# Mutations at the interface between a nanobody and a phage tail assembly protein

The nanobody covered a mixed surface on a phage tail assembly protein from Mailhella: short helices bearing aromatic and aliphatic side chains, flanked by loops rich in glycine, alanine and serine. All structures and binding effects described here were computed rather than measured.

Target sequence (possibly a single domain): MNDVTPVTVTLNYPVQFGDELVTELKFTRRVRFSDMVDASAGALSMGDMARIIGRLTGQDRQVIMRLEGDDIARVMEAATPFLGSGRTTGE

Starting nanobody: QVQLQESGGGLVQAGGSLRLSCAASGNVLMISSMGWYRQAPGKEREFVAGIDSGGTNYADSVKGRFTISRDNAKNTVYLQMNSLKPEDTAVYYCAAFGFLSPTLYWGQGTQVTVSS

The two are predicted to dock like this:
Amino acid sequence: MNDVTPVTVTLNYPVQFGDELVTELKFTRRVRFSDMVDASAGALSMGDMARIIGRLTGQDRQVIMRLEGDDIARVMEAATPFLGSGRTTGE
Amino acid sequence: QVQLQESGGGLVQAGGSLRLSCAASGNVLMISSMGWYRQAPGKEREFVAGIDSGGTNYADSVKGRFTISRDNAKNTVYLQMNSLKPEDTAVYYCAAFGFLSPTLYWGQGTQVTVSS
């Protein structure tokens, strides 16, 4: 059983994508093998991570690529438990 | 740091079966998922089947025909491919994901050719 507690990252620098202003990213599921179908072999690139995080949050990868300031690090840190087999608390 | 050794590809007639194997060696304790992708000439790579923390998962085009399984003692995953169709013709790649320095390891690929 792979329970995970959702994590919401409220963006300090919201991202305009088309007509939508994206103000938050919400992680609700762990990565699946299928999420990496278009990744390069080896260490995951920034583009690979944007595609994966986009899939985990339901956002276009361009939203992830346009993160600004400290939101880049905050989102990458929030994503970490959802990429591995690490245990998450109910908090 | 992880090596993947694939075997089991070949030529088979439509309706036939093949079993692919992928053995992982090296620093295997960091692997959180393994599975198979495939790529036909002129097409993008597509997901076929995987085993991860959510269990097994299959592409819609292979559900009911392909079965992925794992032998944990041998760090090996298998893909049993039944009821093969010409559209299953592709190079099949084993891949494994190591979560600590997020890294995707790939095998060399094995050709599967299904003749009508």

Numbering is sequential along each chain, not by an antibody scheme. Initially, the binder's framework residues Y37 and F47, with A95, surrounded target F33. Its third complementarity-determining region (CDR3) followed the target loop from G42 to L44 and reached target L83 and G84. Each trial mutated the baseline, the best design up to that point.

## F to W at position 99 and L to S at position 100

These CDR3 mutations left predicted binding essentially unchanged. F99 had rested against target G84, and the larger tryptophan ring extended to S85 without evident benefit. Neither leucine nor serine at binder position 100 held a stable contact. The starting design remained the baseline.

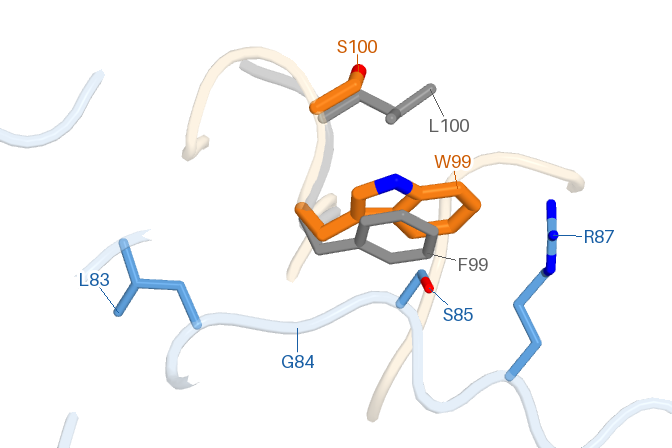
F to W at position 99 and L to S at position 100 near target G84 and S85, with old side chains gray, new ones orange and target residues blue. Throughout, dashed lines are the polar contacts of just the one model drawn; the text counts only contacts that most of the models share.

## S to L at position 33 and S to A at position 53

This pair, in CDR1 and CDR2, was inferior by the score and was dropped. Binder S33 had touched target F33, and leucine reached M36 as well; position 53 only grazed target R30 either way. However, binder D52 lost its salt bridge to target R32, and binder F47 left target V37. The bulkier leucine may have displaced these neighbors.

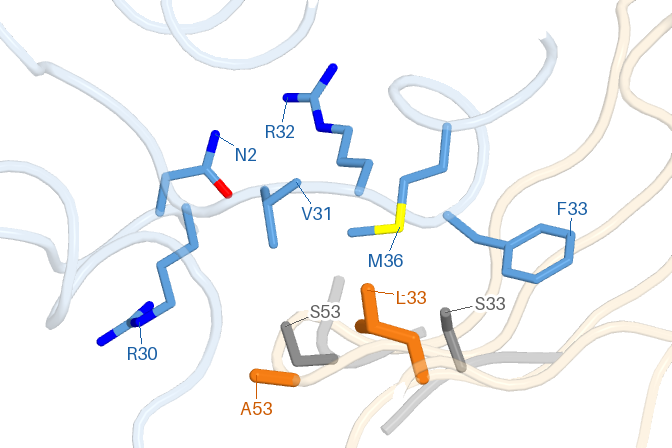
S to L at position 33 and S to A at position 53, beside target R30, F33 and M36.

## S to G at position 33 and L to R at position 104

The model judged this variant far less likely to bind and could not place it reliably, so it was discarded. Binder S33 had lain against target F33, while L104 in CDR3 shared a backbone hydrogen bond with target G42. Removing the serine side chain or bringing a charge to a largely nonpolar surface could each have been responsible.

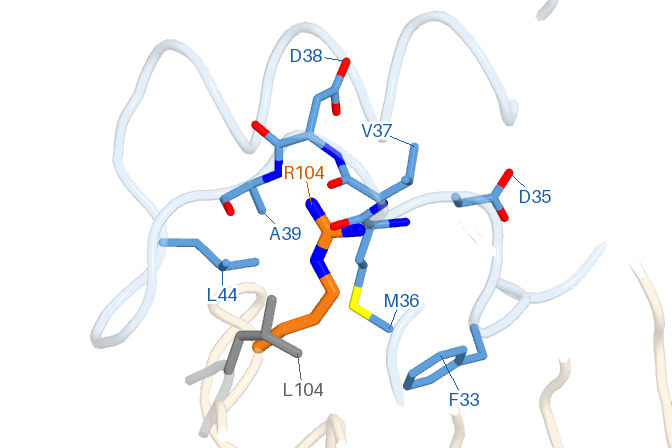
L to R at position 104, laid onto the earlier pose near target F33, M36 and L44.

## F to W at position 99 and P to I at position 102

The prediction placed this CDR3 pair level with the baseline, which was retained. W99 again added target S85 to the G84 contact. Isoleucine, like proline, touched target L44 and formed a backbone hydrogen bond with it, so one nonpolar residue apparently substituted for another.

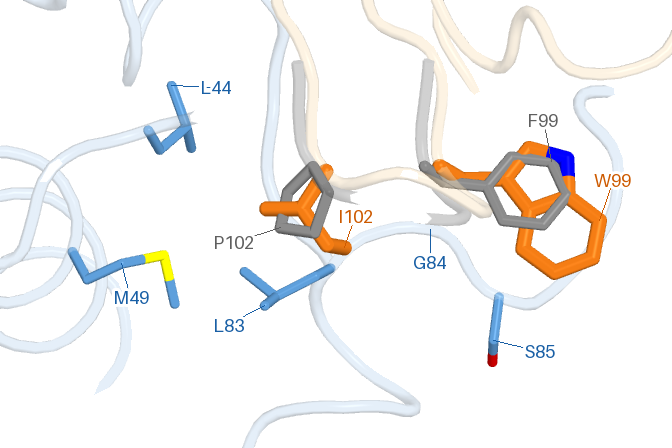
P to I at position 102 and F to W at position 99, near target L44, G84 and S85.

## L to E at position 100 and P to R at position 102

Together these CDR3 mutations were predicted to boost binding, and both entered the baseline. E100, like the leucine, had no persistent partner. R102 kept the backbone hydrogen bond to target L44 but lost proline's packing there. These contacts did not explain the gain, and neither charge could be credited alone.

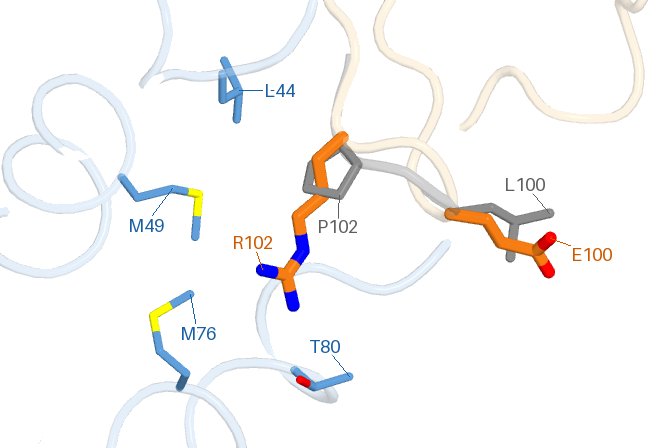
P to R at position 102 and L to E at position 100, with target L44, M49, M76 and T80.

## G to D at position 35 and G to S at position 55

This variant came out far behind in the prediction, without a dependable pose, and was rejected. Binder G35 in CDR1 had only brushed target F33, as G55 in CDR2 had brushed target R32. Glycine's slight contact may have concealed a need for space, since an aspartate at position 35 could crowd the aromatic ring.

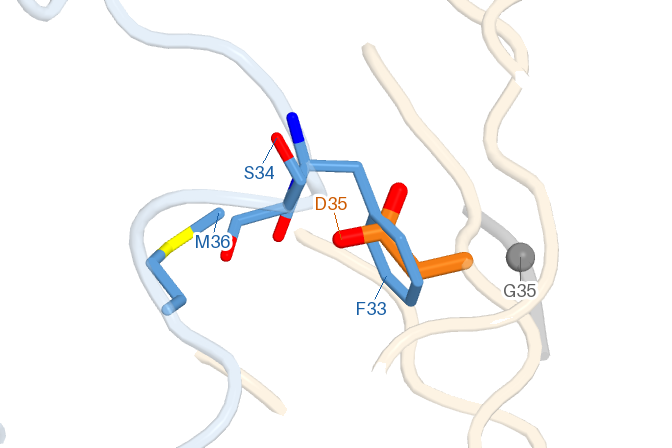
G to D at position 35, laid onto the earlier pose beside target F33, S34 and M36.

## F to W at position 99 and L to D at position 104

These CDR3 mutations were predicted to diminish binding sharply and were not kept. No reliable complex emerged. In the baseline, F99 touched target G84, while L104 lay against target M36 and A39 and hydrogen-bonded to G42. Because W99 had been tolerated earlier, the likelier cause was a carboxylate replacing leucine in nonpolar surroundings.

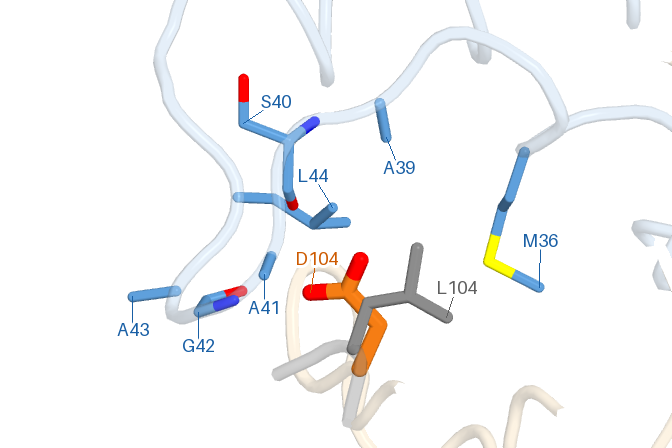
L to D at position 104, superimposed on the earlier pose near target M36, A39 and G42.

## S to T at position 33 and G to K at position 35

By the score, this CDR1 pair was greatly inferior, and the baseline stood. Both original residues had faced target F33, the glycine only marginally, and the variant's position was uncertain. Threonine added just a methyl group, so the long, charged lysine seemed the more probable obstacle.

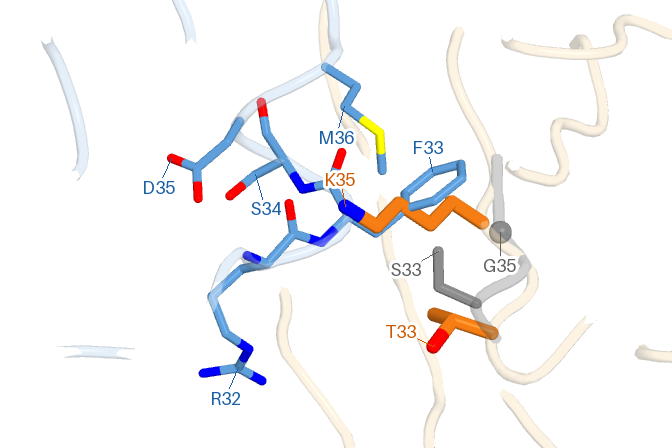
G to K at position 35 and S to T at position 33, overlaid on the earlier pose around target F33.

## S to T at position 32 and F to D at position 99

Predicted binding hardly moved, and neither mutation was adopted. In CDR1, threonine lost serine's faint contact with target G84. In CDR3, D99 still touched G84 and hydrogen-bonded to the backbone of target S85 and G86, while binder T103 left target A43. Position 99 apparently did not require an aromatic ring.

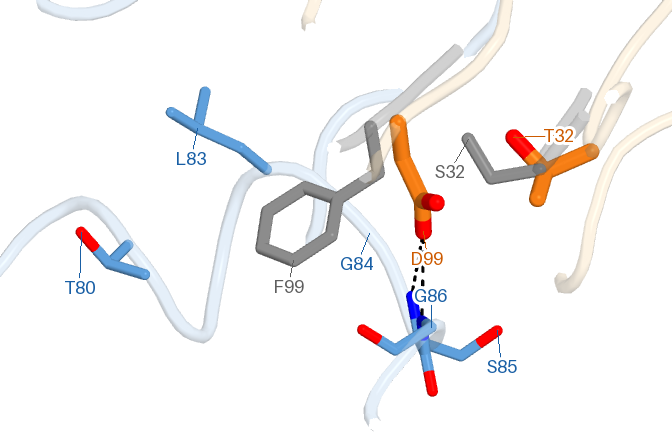
F to D at position 99 and S to T at position 32, near target G84, S85 and G86.

## M to Y at position 34 and G to L at position 54

The model found this variant about as likely to bind as the baseline, which stayed. Binder positions 34 (CDR1) and 54 (CDR2) only skimmed target F33 and R32, respectively, before and after. Binder F97 gained target F33, and E100 gained hydrogen bonds to target S85 and G86. Binder D52 lost its R32 packing and its hydrogen bond to F33, perhaps cancelling those gains.

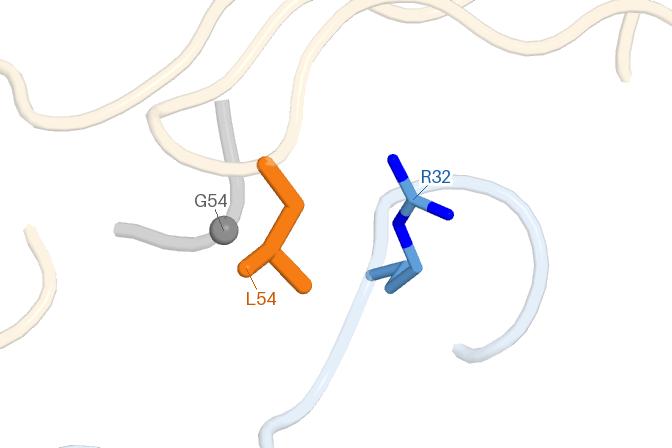
G to L at position 54, beside target R32.

## T to I at position 56 and L to D at position 104

A large loss of binding was predicted, with no trustworthy pose, and the pair was set aside. T56 in CDR2 had been peripheral to target R32, whereas L104 had nestled against target M36 and A39. A second such result with D104, under a different companion mutation, strengthened the inference that this site disfavored aspartate.

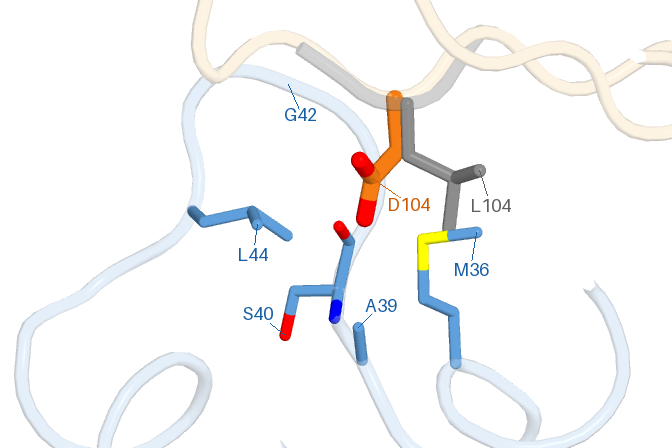
L to D at position 104, placed on the earlier pose among target M36, A39 and L44.

## G to N at position 50 and F to R at position 99

This combination fell behind in the prediction and was not carried forward. N50 in CDR2 pressed against target F33, which glycine had scarcely reached, and R99 preserved the contact with target G84. The pose shifted, and binder D52 lost its salt bridge to target R32 and hydrogen bond to F33. Added bulk beside F33 plausibly moved the binder, although the arginine could have contributed.

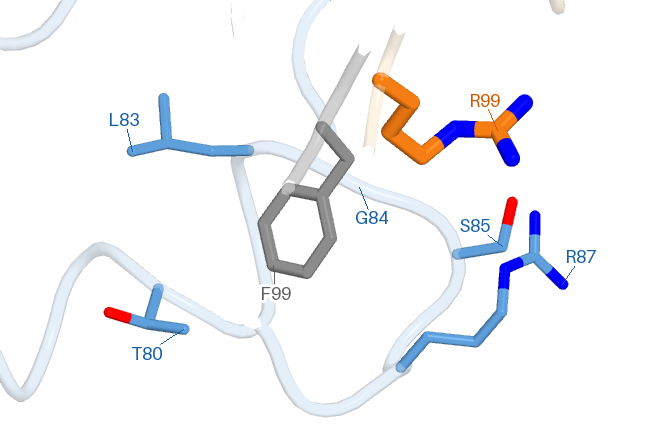
F to R at position 99, near target L83, G84 and R87.

## F to G at position 99 and T to E at position 103

This CDR3 pair was superior by the score and became the baseline. G99 gave up packing on target G84, only brushing it and L83. Where threonine had touched target G42 and A43, E103 touched A43 and hydrogen-bonded to its backbone. Binder L29 and I31 gained backbone hydrogen bonds with target R87, and F97 gained packing on target L83. Removing the ring may have let that target loop approach CDR1, but the mutations' effects were not separated.

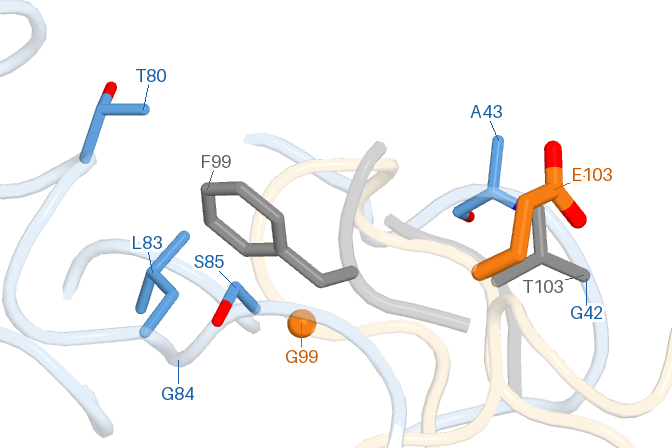
T to E at position 103 and F to G at position 99, with target G42, A43, L83 and G84.

## G to N at position 35 and N to E at position 57

Binding was predicted to fall steeply, so the baseline was kept. Binder G35 and N57 (CDR2) had made only glancing contact with target F33 and R32, respectively, and the variant had no convincing pose. Acidic, basic and neutral replacements at position 35 had now fared alike, suggesting a limit on size rather than charge.

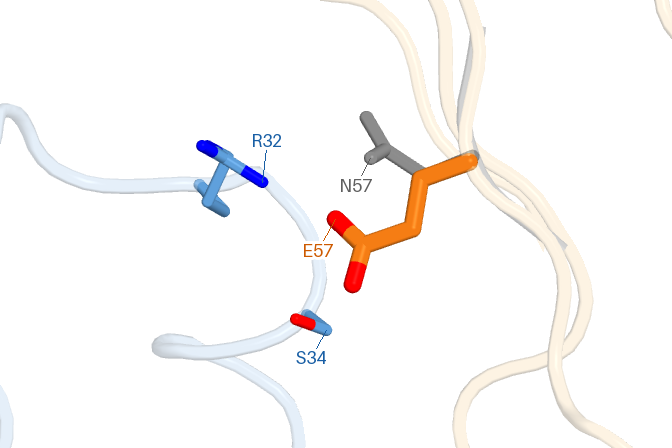
N to E at position 57, laid onto the earlier pose near target R32 and S34.

## D to Y at position 52 and G to L at position 98

The model rated this variant more likely to bind, and both mutations joined the baseline. Y52 in CDR2 kept aspartate's packing on target R32 and hydrogen bond to the F33 backbone, and added packing on F33 itself. A tyrosine ring suits both arginine and phenylalanine neighbors. Position 98 in CDR3 had no lasting contact either way, though leucine could have shaped the loop.

Elsewhere, binder S32, F97 and R102 gained contacts with target S85, F33 and M76, respectively. Binder Y37 lost target M36, and E100 lost target T80 and G84.

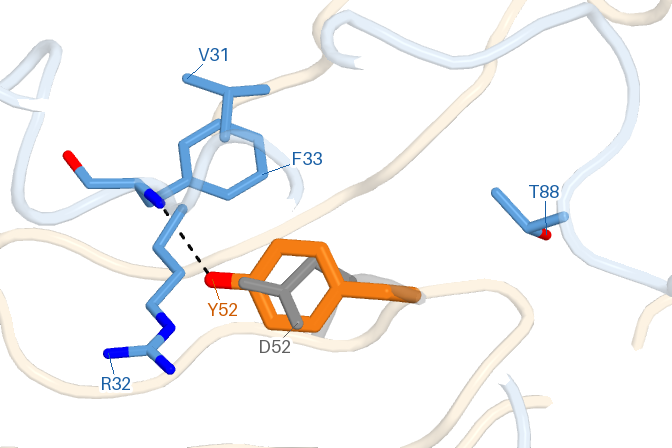
D to Y at position 52, beside target V31, R32 and F33.

## S to R at position 32 and L to T at position 104

This variant was markedly inferior by the score, lacked a credible pose and was discarded. Binder S32 had fitted against target G84 and S85, where arginine might have been too large. L104 had touched target F33 and hydrogen-bonded to G42, and the shorter, more polar threonine may have covered that ring poorly.

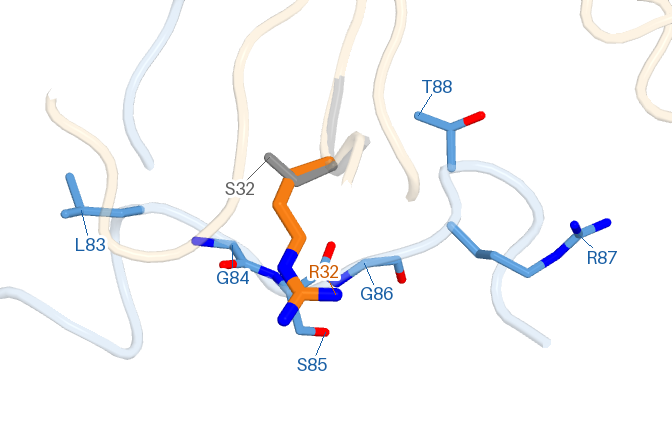
S to R at position 32, overlaid on the earlier pose near target G84, S85 and R87.

## The resulting design and the target's preferences

The best design carried Y52, L98, G99, E100, R102 and E103, and came out far ahead of the start in the prediction, with a confidently modelled interface.

Final nanobody: QVQLQESGGGLVQAGGSLRLSCAASGNVLMISSMGWYRQAPGKEREFVAGIYSGGTNYADSVKGRFTISRDNAKNTVYLQMNSLKPEDTAVYYCAAFLGESRELYWGQGTQVTVSS

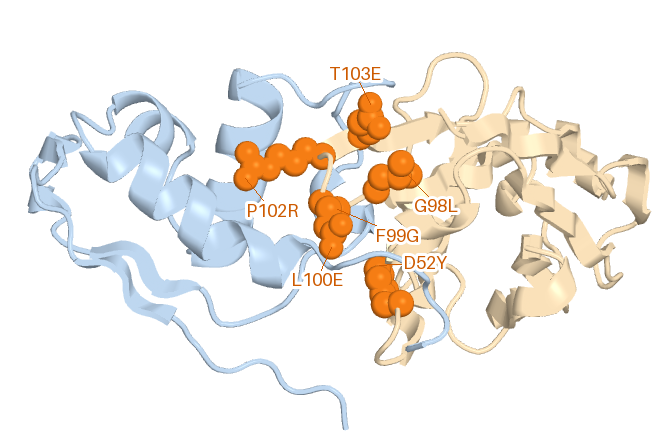
The final complex, with the target pale blue, the binder pale orange and side chains differing from the start as orange spheres.

The predictions favored enclosing target F33 with aromatic and nonpolar side chains at binder positions 37, 47, 52, 95, 97 and 104, alongside a small serine at 33. Binder F97 also spanned target V31, M36, L44 and L83, although it was never varied. Backbone hydrogen bonds secured the edges, joining binder positions 102 and 104 to target L44 and G42, and positions 29 and 31 to target R87.

Glycine at binder position 99 and charged residues at 100, 102 and 103 were favored in combination. In the final model, R102 lay against target M49 and L83 and hydrogen-bonded to M76 and T80. Extra contact from a large ring at 99 brought no predicted advantage.

The predictions argued most consistently against replacing binder G35 and against charged or polar residues in place of L104, with weaker evidence against enlarging S33 or G50. Because every trial paired two mutations, these individual preferences remained inferences.